A binder for this site on RuvA, the Holliday junction branch migration complex subunit from the Terrabacteria group, faces a mixed chemical problem. It has to cover a patch of leucine, valine and alanine side chains, mostly on helices, while accommodating the charged groups and exposed loop backbone around them.

Target sequence: MYSYIIGKIVEINVDHIVVENNGIGYLIYVSNPYEFTKGKEIKVYLYQYVKEDVLLLYGFKTIEEKEMFLKLILVKGIGCKTAIGILATGDLERIISAIETNDVNYLKKIPGIGPKAAKQIILDLQGKFNDVPITIKTNDDLQEALEVLIALGYRKVEVEKALKVLADENLDTNGYVKRALSLLVK

Starting binder sequence: SDKTMVRRFFAALASSGASPEEMRRQYRRFVRENGGIGSSQEYQDFMDRFAAATDEERISMLKAFARQ

A model of the two together, with the target as the first chain:
């Protein structure tokens, strides 16, 4: 089973790209084909769909997009084509936020997603993103503190844990940095 | 990297509760134990300003330092 490909983009079409590797052109379905640049060498993460007489490759720019796709296709009523359409909105963080906050209205605006499918996505996937680092992005002071602490040389996972403990304290950036340092230095 | 090591040293000082004198003692020890890393005139000048600063000023200095 293919995990990824590294190669040159030789074709861009409405719903797929073709990546050449060692003289072989791989046809890869992607959510946003025109975000790719013909002639560039890239790494594309792959999902190999095999069913009866059908073999398809779905491609992703990041491992996070692939992991979201894999979660979506496990939802009853959500197939590969619908999952690609969900990712085509281009905002993985917003999709995760909508799932975690029960935002049915956002999800049902996605082409191919009705109220029943939106509720099923929330039901099946809510709580499956507890280790996603994006949950603090909605507070500018927390986000700035995260960036400062990473630049100071602390590991992202440890910084996120420290700032999560502090999130309810309503501090400014410097307050979060100071308090997080006292947690991290120990 | 050397820069990251020095950044983490000063970050630890900011949260330590150490007096300015103890901060300077820890800096000399850090430089000695790490083969002279952090001993440039620029870092010595930074240490002098850091030791004389308030807690709030030190956090602001770390933010600026981290962006270099």
């Amino acid at each position: 089973m293919y995990s990824y490909i590294i190669g040159k983009i030789v074709e861009i079409n409405v719903d797929h790209i073709v990546v050449e590797n060692n003289g072989i052109g791989y046809l890869i379905y992607v959510s946003n084909p025109y975000e790719f640049t013909k002639g560039k060498e890239i790494k594309v993460y792959l999902y190999q769909y095999v069913k009866e007489d059908v073999l398809l490759l779905y491609g992703f720019k990041t491992i996070e997009e692939k992991e979201m796709f894999l979660k979506l296709i496990l939802v009853k009523g959500i197939g590969c084509k619908t999952a690609i359409g969900i990712l085509a909105t281009g905002d993985l963080e917003r999709i995760i936020s909508a799932i975690e906050t029960n935002d049915v209205n956002y999800l049902k605006k996605i082409p191919g997603i009705g109220p029943k499918a939106a509720k099923q996505i929330i039901l099946d996937l809510q709580g499956k993103f507890n280790d996603v680092p994006i949950t603090i992005k909605t507070n500018d002071d927390l986000q700035e503190a995260l960036e400062v602490l990473i630049a100071l040389g602390y590991r992202k996972v440890e910084v996120e844990k420290a700032l999560k403990v502090l999130a309810d304290e309503n501090l400014d950036t410097n307050g979060y940095v100071k308090r997080a340092l006292s947690l991290l230095v120990k | 990297s050397d820069k990251t090591m020095v950044r983490r040293f000063f970050a630890a000082l900011a949260s330590s509760g150490a007096s300015p004198e103890e901060m300077r003692r820890q800096y000399r020890r850090f430089v000695r134990e790490n083969g002279g890393i952090g001993s440039s005139q620029e870092y010595q000048d930074f240490m002098d300003r850091f030791a004389a600063a308030t807690d709030e000023e030190r956090i602001s200095m770390l933010k600026a330092f981290a962006r270099q």

All structures and binding outcomes described here come from computation, and none has been measured.

The 68-residue binder uses two helices. From helix 1, R7, R8, A11, A12 and S15 meet target A151 to Y154, L181 and V185. From helix 4, I59, L62, K63 and A66 lie against a surface that includes target V148, L152 and V177, while D55 and S60 make polar contacts with target K178 and N174. Each step alters the parent, meaning the best design so far.

## Step 1: R8→D and S15→R

Together, R8→D and S15→R are expected to reduce affinity. In the parent, R8 hydrogen-bonds to the backbone of target G153 and rests against Y154, while S15 touches target L181. The variant cannot be placed reliably. Reversing one charge or adding another beside a leucine could each be responsible, and neither substitution is kept.

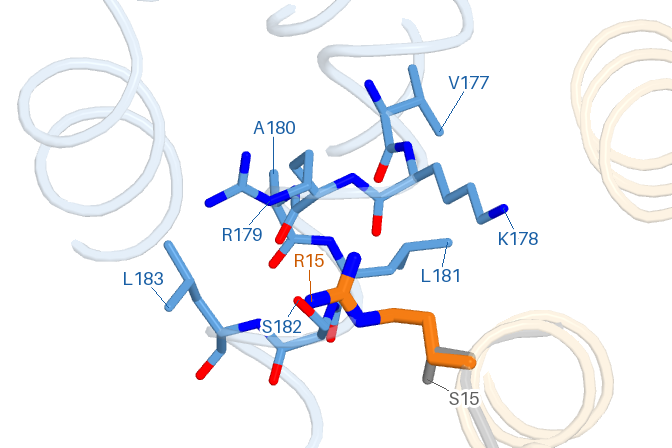
S15→R overlaid on the parent's pose near target K178, L181 and S182, with the old side chain gray, the new one orange and target residues blue. Here and below, any dashes link polar atoms that lie close in one sampled model; the description keeps to bonds found in a majority of the models.

## Step 2: L62→M

With L62→M, the binder is predicted to bind more weakly. L62 sits against target L152, and no dependable pose shows what methionine does there. Both are hydrophobic, so leucine's branched, less flexible shape may be what matters. L62 stays.

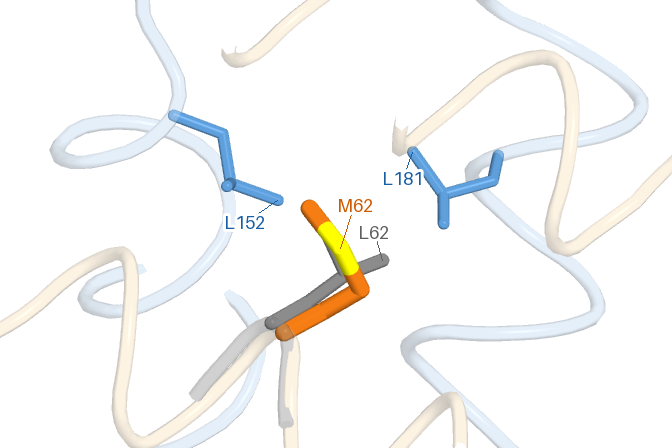
L62→M beside target L152 and L181.

## Step 3: S15→M

The modelled interface improves with S15→M. Serine reaches only target L181, whereas methionine also lies against S182 and V185. Its longer nonpolar side chain probably covers hydrophobic surface that serine leaves exposed. This variant becomes the parent.

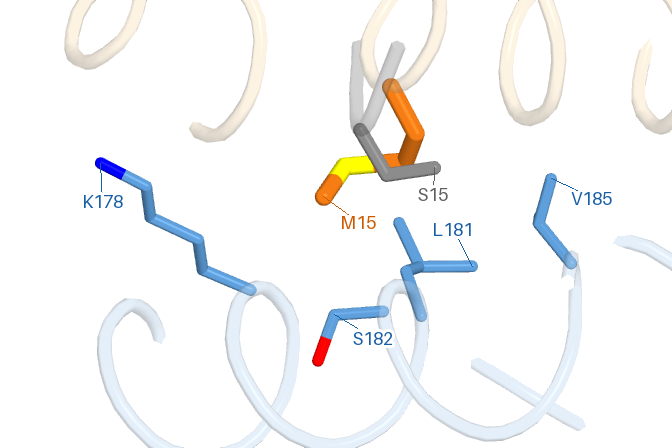
S15→M with target K178, L181, S182 and V185.

## Step 4: A66→Y

A66→Y is expected to reduce affinity sharply. The alanine methyl fits against target A151 and L152, and the variant has no well-defined binding position. A spot this close to the target plausibly lacks room for an aromatic ring, and alanine is retained.

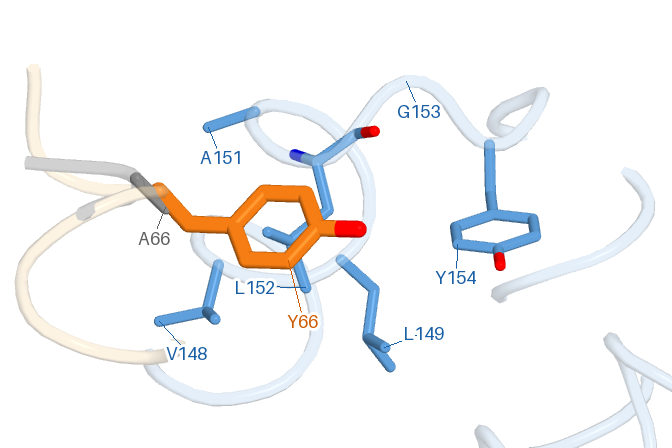
A66→Y overlaid on the parent's pose near target V148, A151 and L152.

## Step 5: K63→F

The modelled interface deteriorates greatly with K63→F. In the current parent, K63 leans on target V148 and hydrogen-bonds to N174. Phenylalanine's side chain cannot form that bond, and its rigid ring may fit poorly, but the pose is too uncertain to separate these explanations. The parent is unchanged.

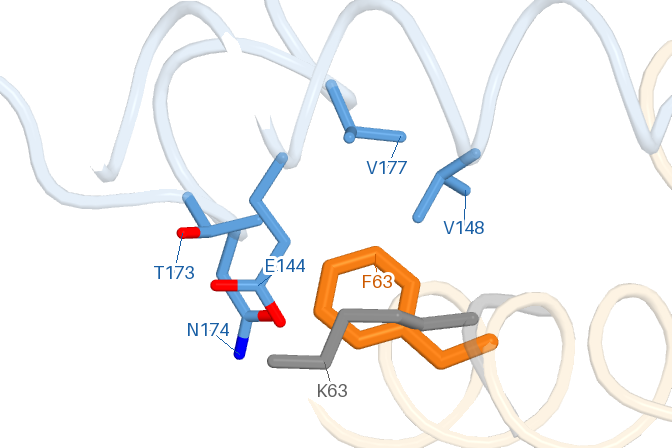
K63→F among target E144, V148, N174 and V177.

## Step 6: I59→N

The I59→N variant is predicted to bind far more weakly and is set aside. I59 nestles among target N174, V177 and K178. Asparagine's contacts are unresolved, but a polar amide of similar size is probably a poor replacement for hydrocarbon against valine and the stem of a lysine.

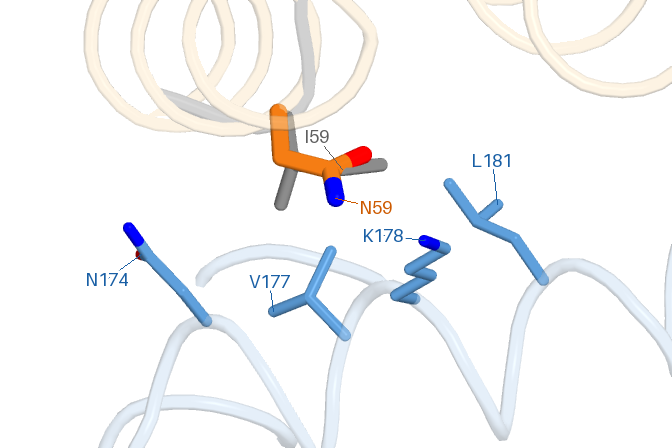
I59→N overlaid on the parent's pose, with target N174, V177, K178 and L181.

## Step 7: R8→M

A large loss of affinity is expected from R8→M. Arginine hydrogen-bonds to the backbone of target G153 and lies along G153 and Y154. The variant yields no trustworthy pose. Methionine offers a long chain without the charged, hydrogen-donating tip, which suggests that packing alone is insufficient at this loop. R8 remains.

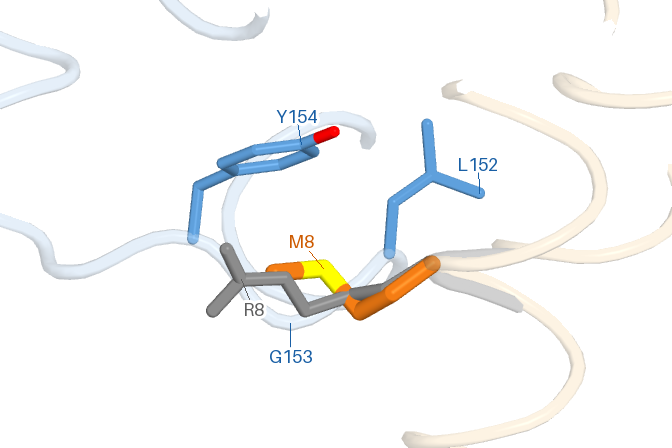
R8→M overlaid on the parent's pose beside target L152, G153 and Y154.

## Step 8: D55→S and K63→Y

When D55→S is combined with K63→Y, the modelled interface deteriorates severely. D55 only grazes target K178 in this parent, while K63 engages V148 and N174. The new contacts are unknown. A ring at position 63 recalls step 5, although the serine's share cannot be separated. Both substitutions are dropped.

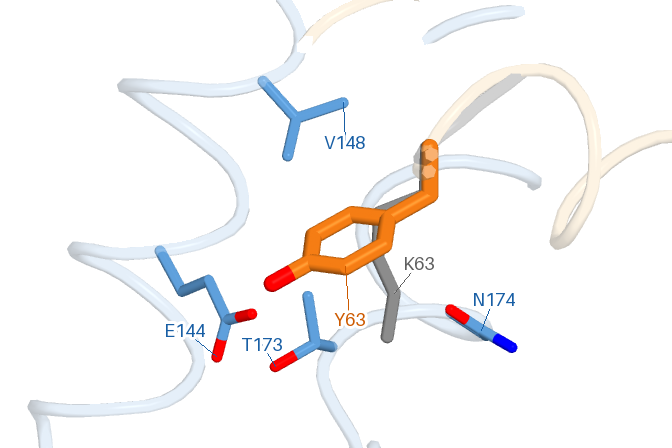
K63→Y overlaid on the parent's pose near target E144, V148 and N174.

## Step 9: I59→Y and L62→Y

Carrying I59→Y and L62→Y, the binder is predicted to bind much more weakly. The original aliphatic residues meet the target around V177 and L152, respectively. Two bulky phenol rings may crowd the middle of the interface, though no reliable structure confirms this. The parent stands.

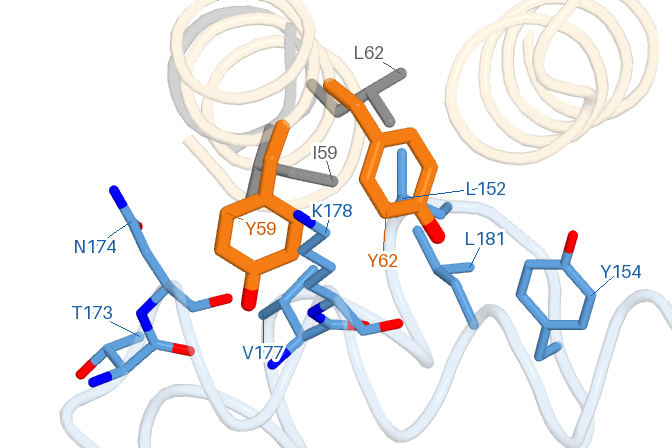
I59→Y and L62→Y overlaid on the parent's pose, with target L152, N174, V177 and K178.

## Step 10: I59→E and K63→L

The pair I59→E and K63→L is expected to reduce affinity greatly and is not carried forward. Glutamate would bring a charge to isoleucine's place against target V177, and leucine would give up lysine's hydrogen bond to target N174. Step 6 makes the glutamate a reasonable suspect, but with two changes and an unsettled pose, leucine's own effect is unknown.

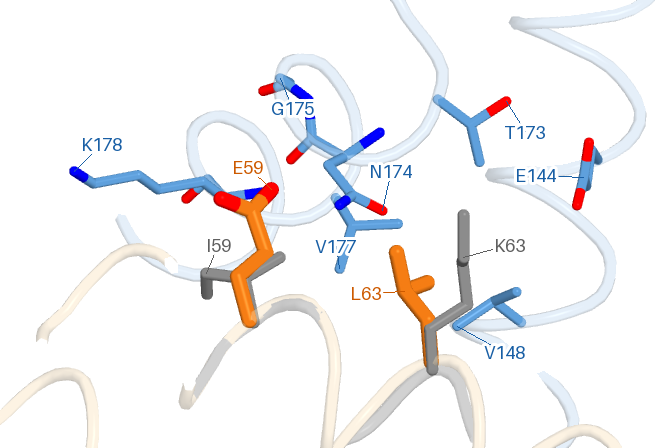
I59→E and K63→L overlaid on the parent's pose near target V148, N174, V177 and K178.

## Step 11: A66→E

With A66→E, the modelled interface deteriorates markedly. Glutamate cannot be located with confidence, but at alanine's position it would face nonpolar target A151 and L152. Its size and the cost of stripping water from its charge could both count against it. A66 is kept.

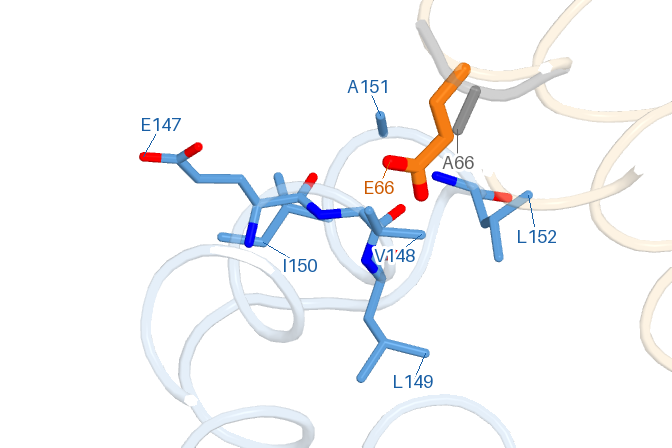
A66→E overlaid on the parent's pose near target E147, V148, A151 and L152.

## Step 12: K63→V

The K63→V variant is predicted to bind more tightly. Valine keeps the contact with target V148 and adds V177, while the hydrogen bond to N174 disappears. Nearby, binder A66 shifts from target A151 to V148, and binder L62 loses touch with L152.

The lysine's hydrogen bond is therefore dispensable in the model. Set beside phenylalanine in step 5, valine suggests that a hydrophobic residue helps here when it is compact. V63 joins M15 in the parent.

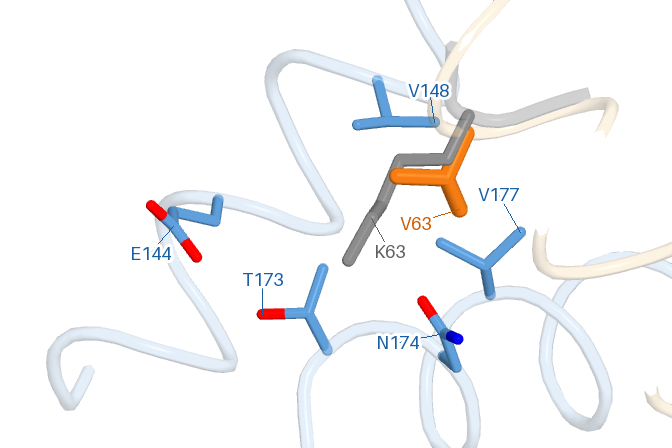
K63→V among target E144, V148, N174 and V177.

## Step 13: A12→D and E56→D

Making A12→D and E56→D together is expected to enhance affinity. A12 only brushes target Y154 and V185, whereas D12 hydrogen-bonds to Y154. E56 hardly meets target K178, whereas the shorter D56 forms a salt bridge with it. Binder A11 and L62 also gain contact with target L152, and binder R7 loses its hydrogen bond to the A151 backbone.

Either new polar interaction could explain the gain, so neither gets sole credit. Both substitutions enter the parent.

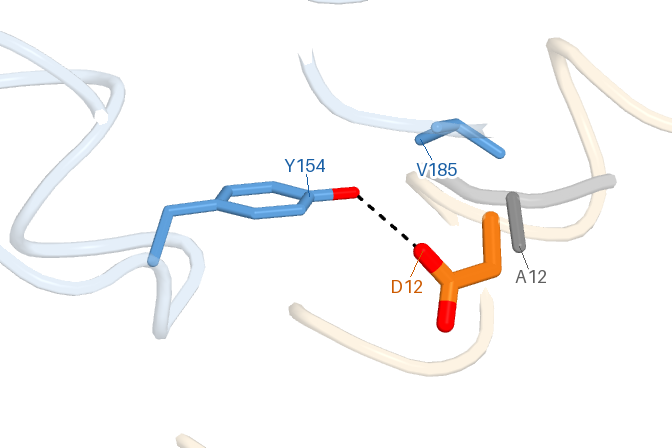
A12→D beside target Y154 and V185.

## Step 14: R7→W and R67→M

Much weaker binding is predicted for R7→W with R67→M. Tryptophan retains R7's contact with target L152 and adds A151. Methionine rests on target E144 and V148, replacing R67's salt bridge to E144. The added packing may fail to make up for the lost charge pair, though tryptophan could carry its own cost. Both arginines stay.

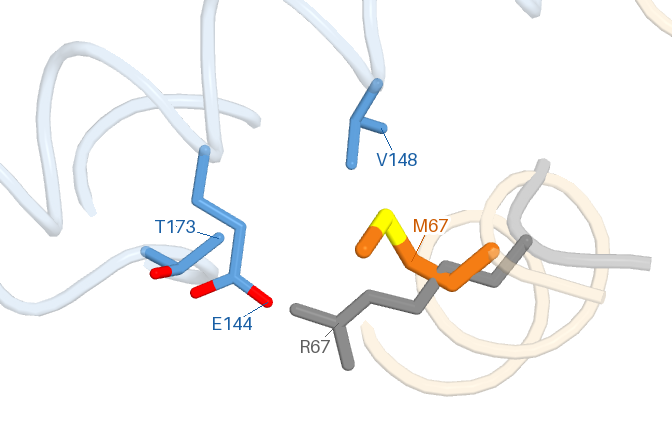
R67→M with target E144, V148 and T173.

## Step 15: R8→E

R8→E is expected to reduce affinity steeply and is discarded. The backbone-to-backbone hydrogen bond with target L152 survives, but the bond to G153 and the packing against Y154 vanish. Glutamate's carboxylate cannot donate a hydrogen bond to a backbone carbonyl, so this result, like step 7, points to a need for arginine's donor groups.

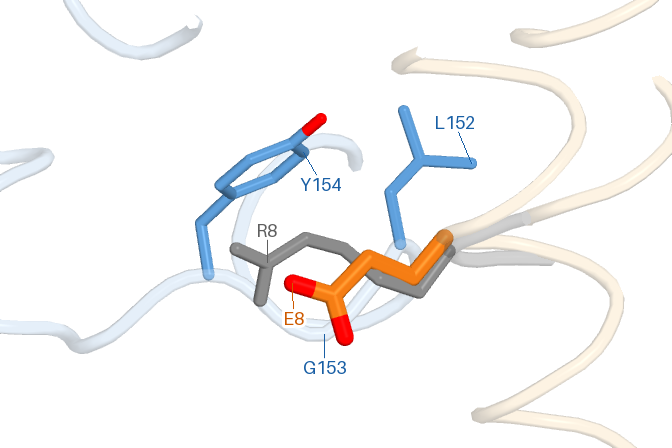
R8→E beside target L152, G153 and Y154.

## Step 16: D12→F

The modelled interface deteriorates with D12→F. The hydrogen bond to target Y154 gives way to glancing contact with Y154 and V185. Binder R7 regains its bond to the target A151 backbone, while binder A11 loses contact with L152. The ring apparently adds too little packing to replace the polar interaction, and D12 remains.

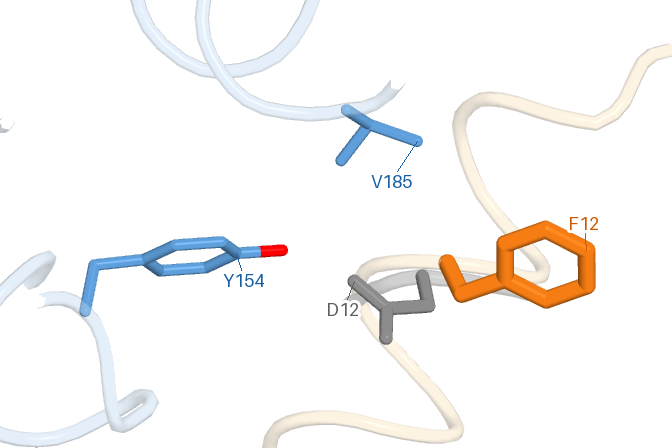
D12→F beside target Y154 and V185.

## What the target favors

The best design overall is the one from step 13, carrying A12→D, S15→M, E56→D and K63→V. It is predicted to bind far more tightly than the starting design, with a confidently modelled interface.

Final binder sequence: SDKTMVRRFFADLAMSGASPEEMRRQYRRFVRENGGIGSSQEYQDFMDRFAAATDDERISMLVAFARQ

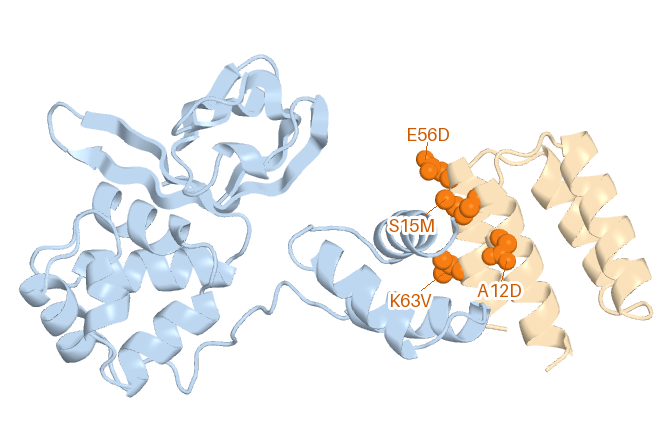
The whole final complex, with the target pale blue, the binder pale orange and side chains that differ from the start as orange spheres.

On binder helix 4, the predictions favor closely fitting aliphatic side chains: I59 against target V177, L62 against L152, V63 against V148 and V177, and a small A66 against V148 and L152. On helix 1, they favor the longer M15 reaching across target L181, S182 and V185.

Around this hydrophobic center, they favor polar residues with specific partners. Binder R8 at the target G153 backbone and Y154 has the strongest support, followed by D12 at Y154. The salt bridges from binder D56 to target K178 and from binder R67 to target E144 look useful, although each is tested only alongside another substitution.

The predictions argue against replacing R8, putting polar groups at position 59, enlarging A66, or introducing aromatic rings at the packed positions of helix 4.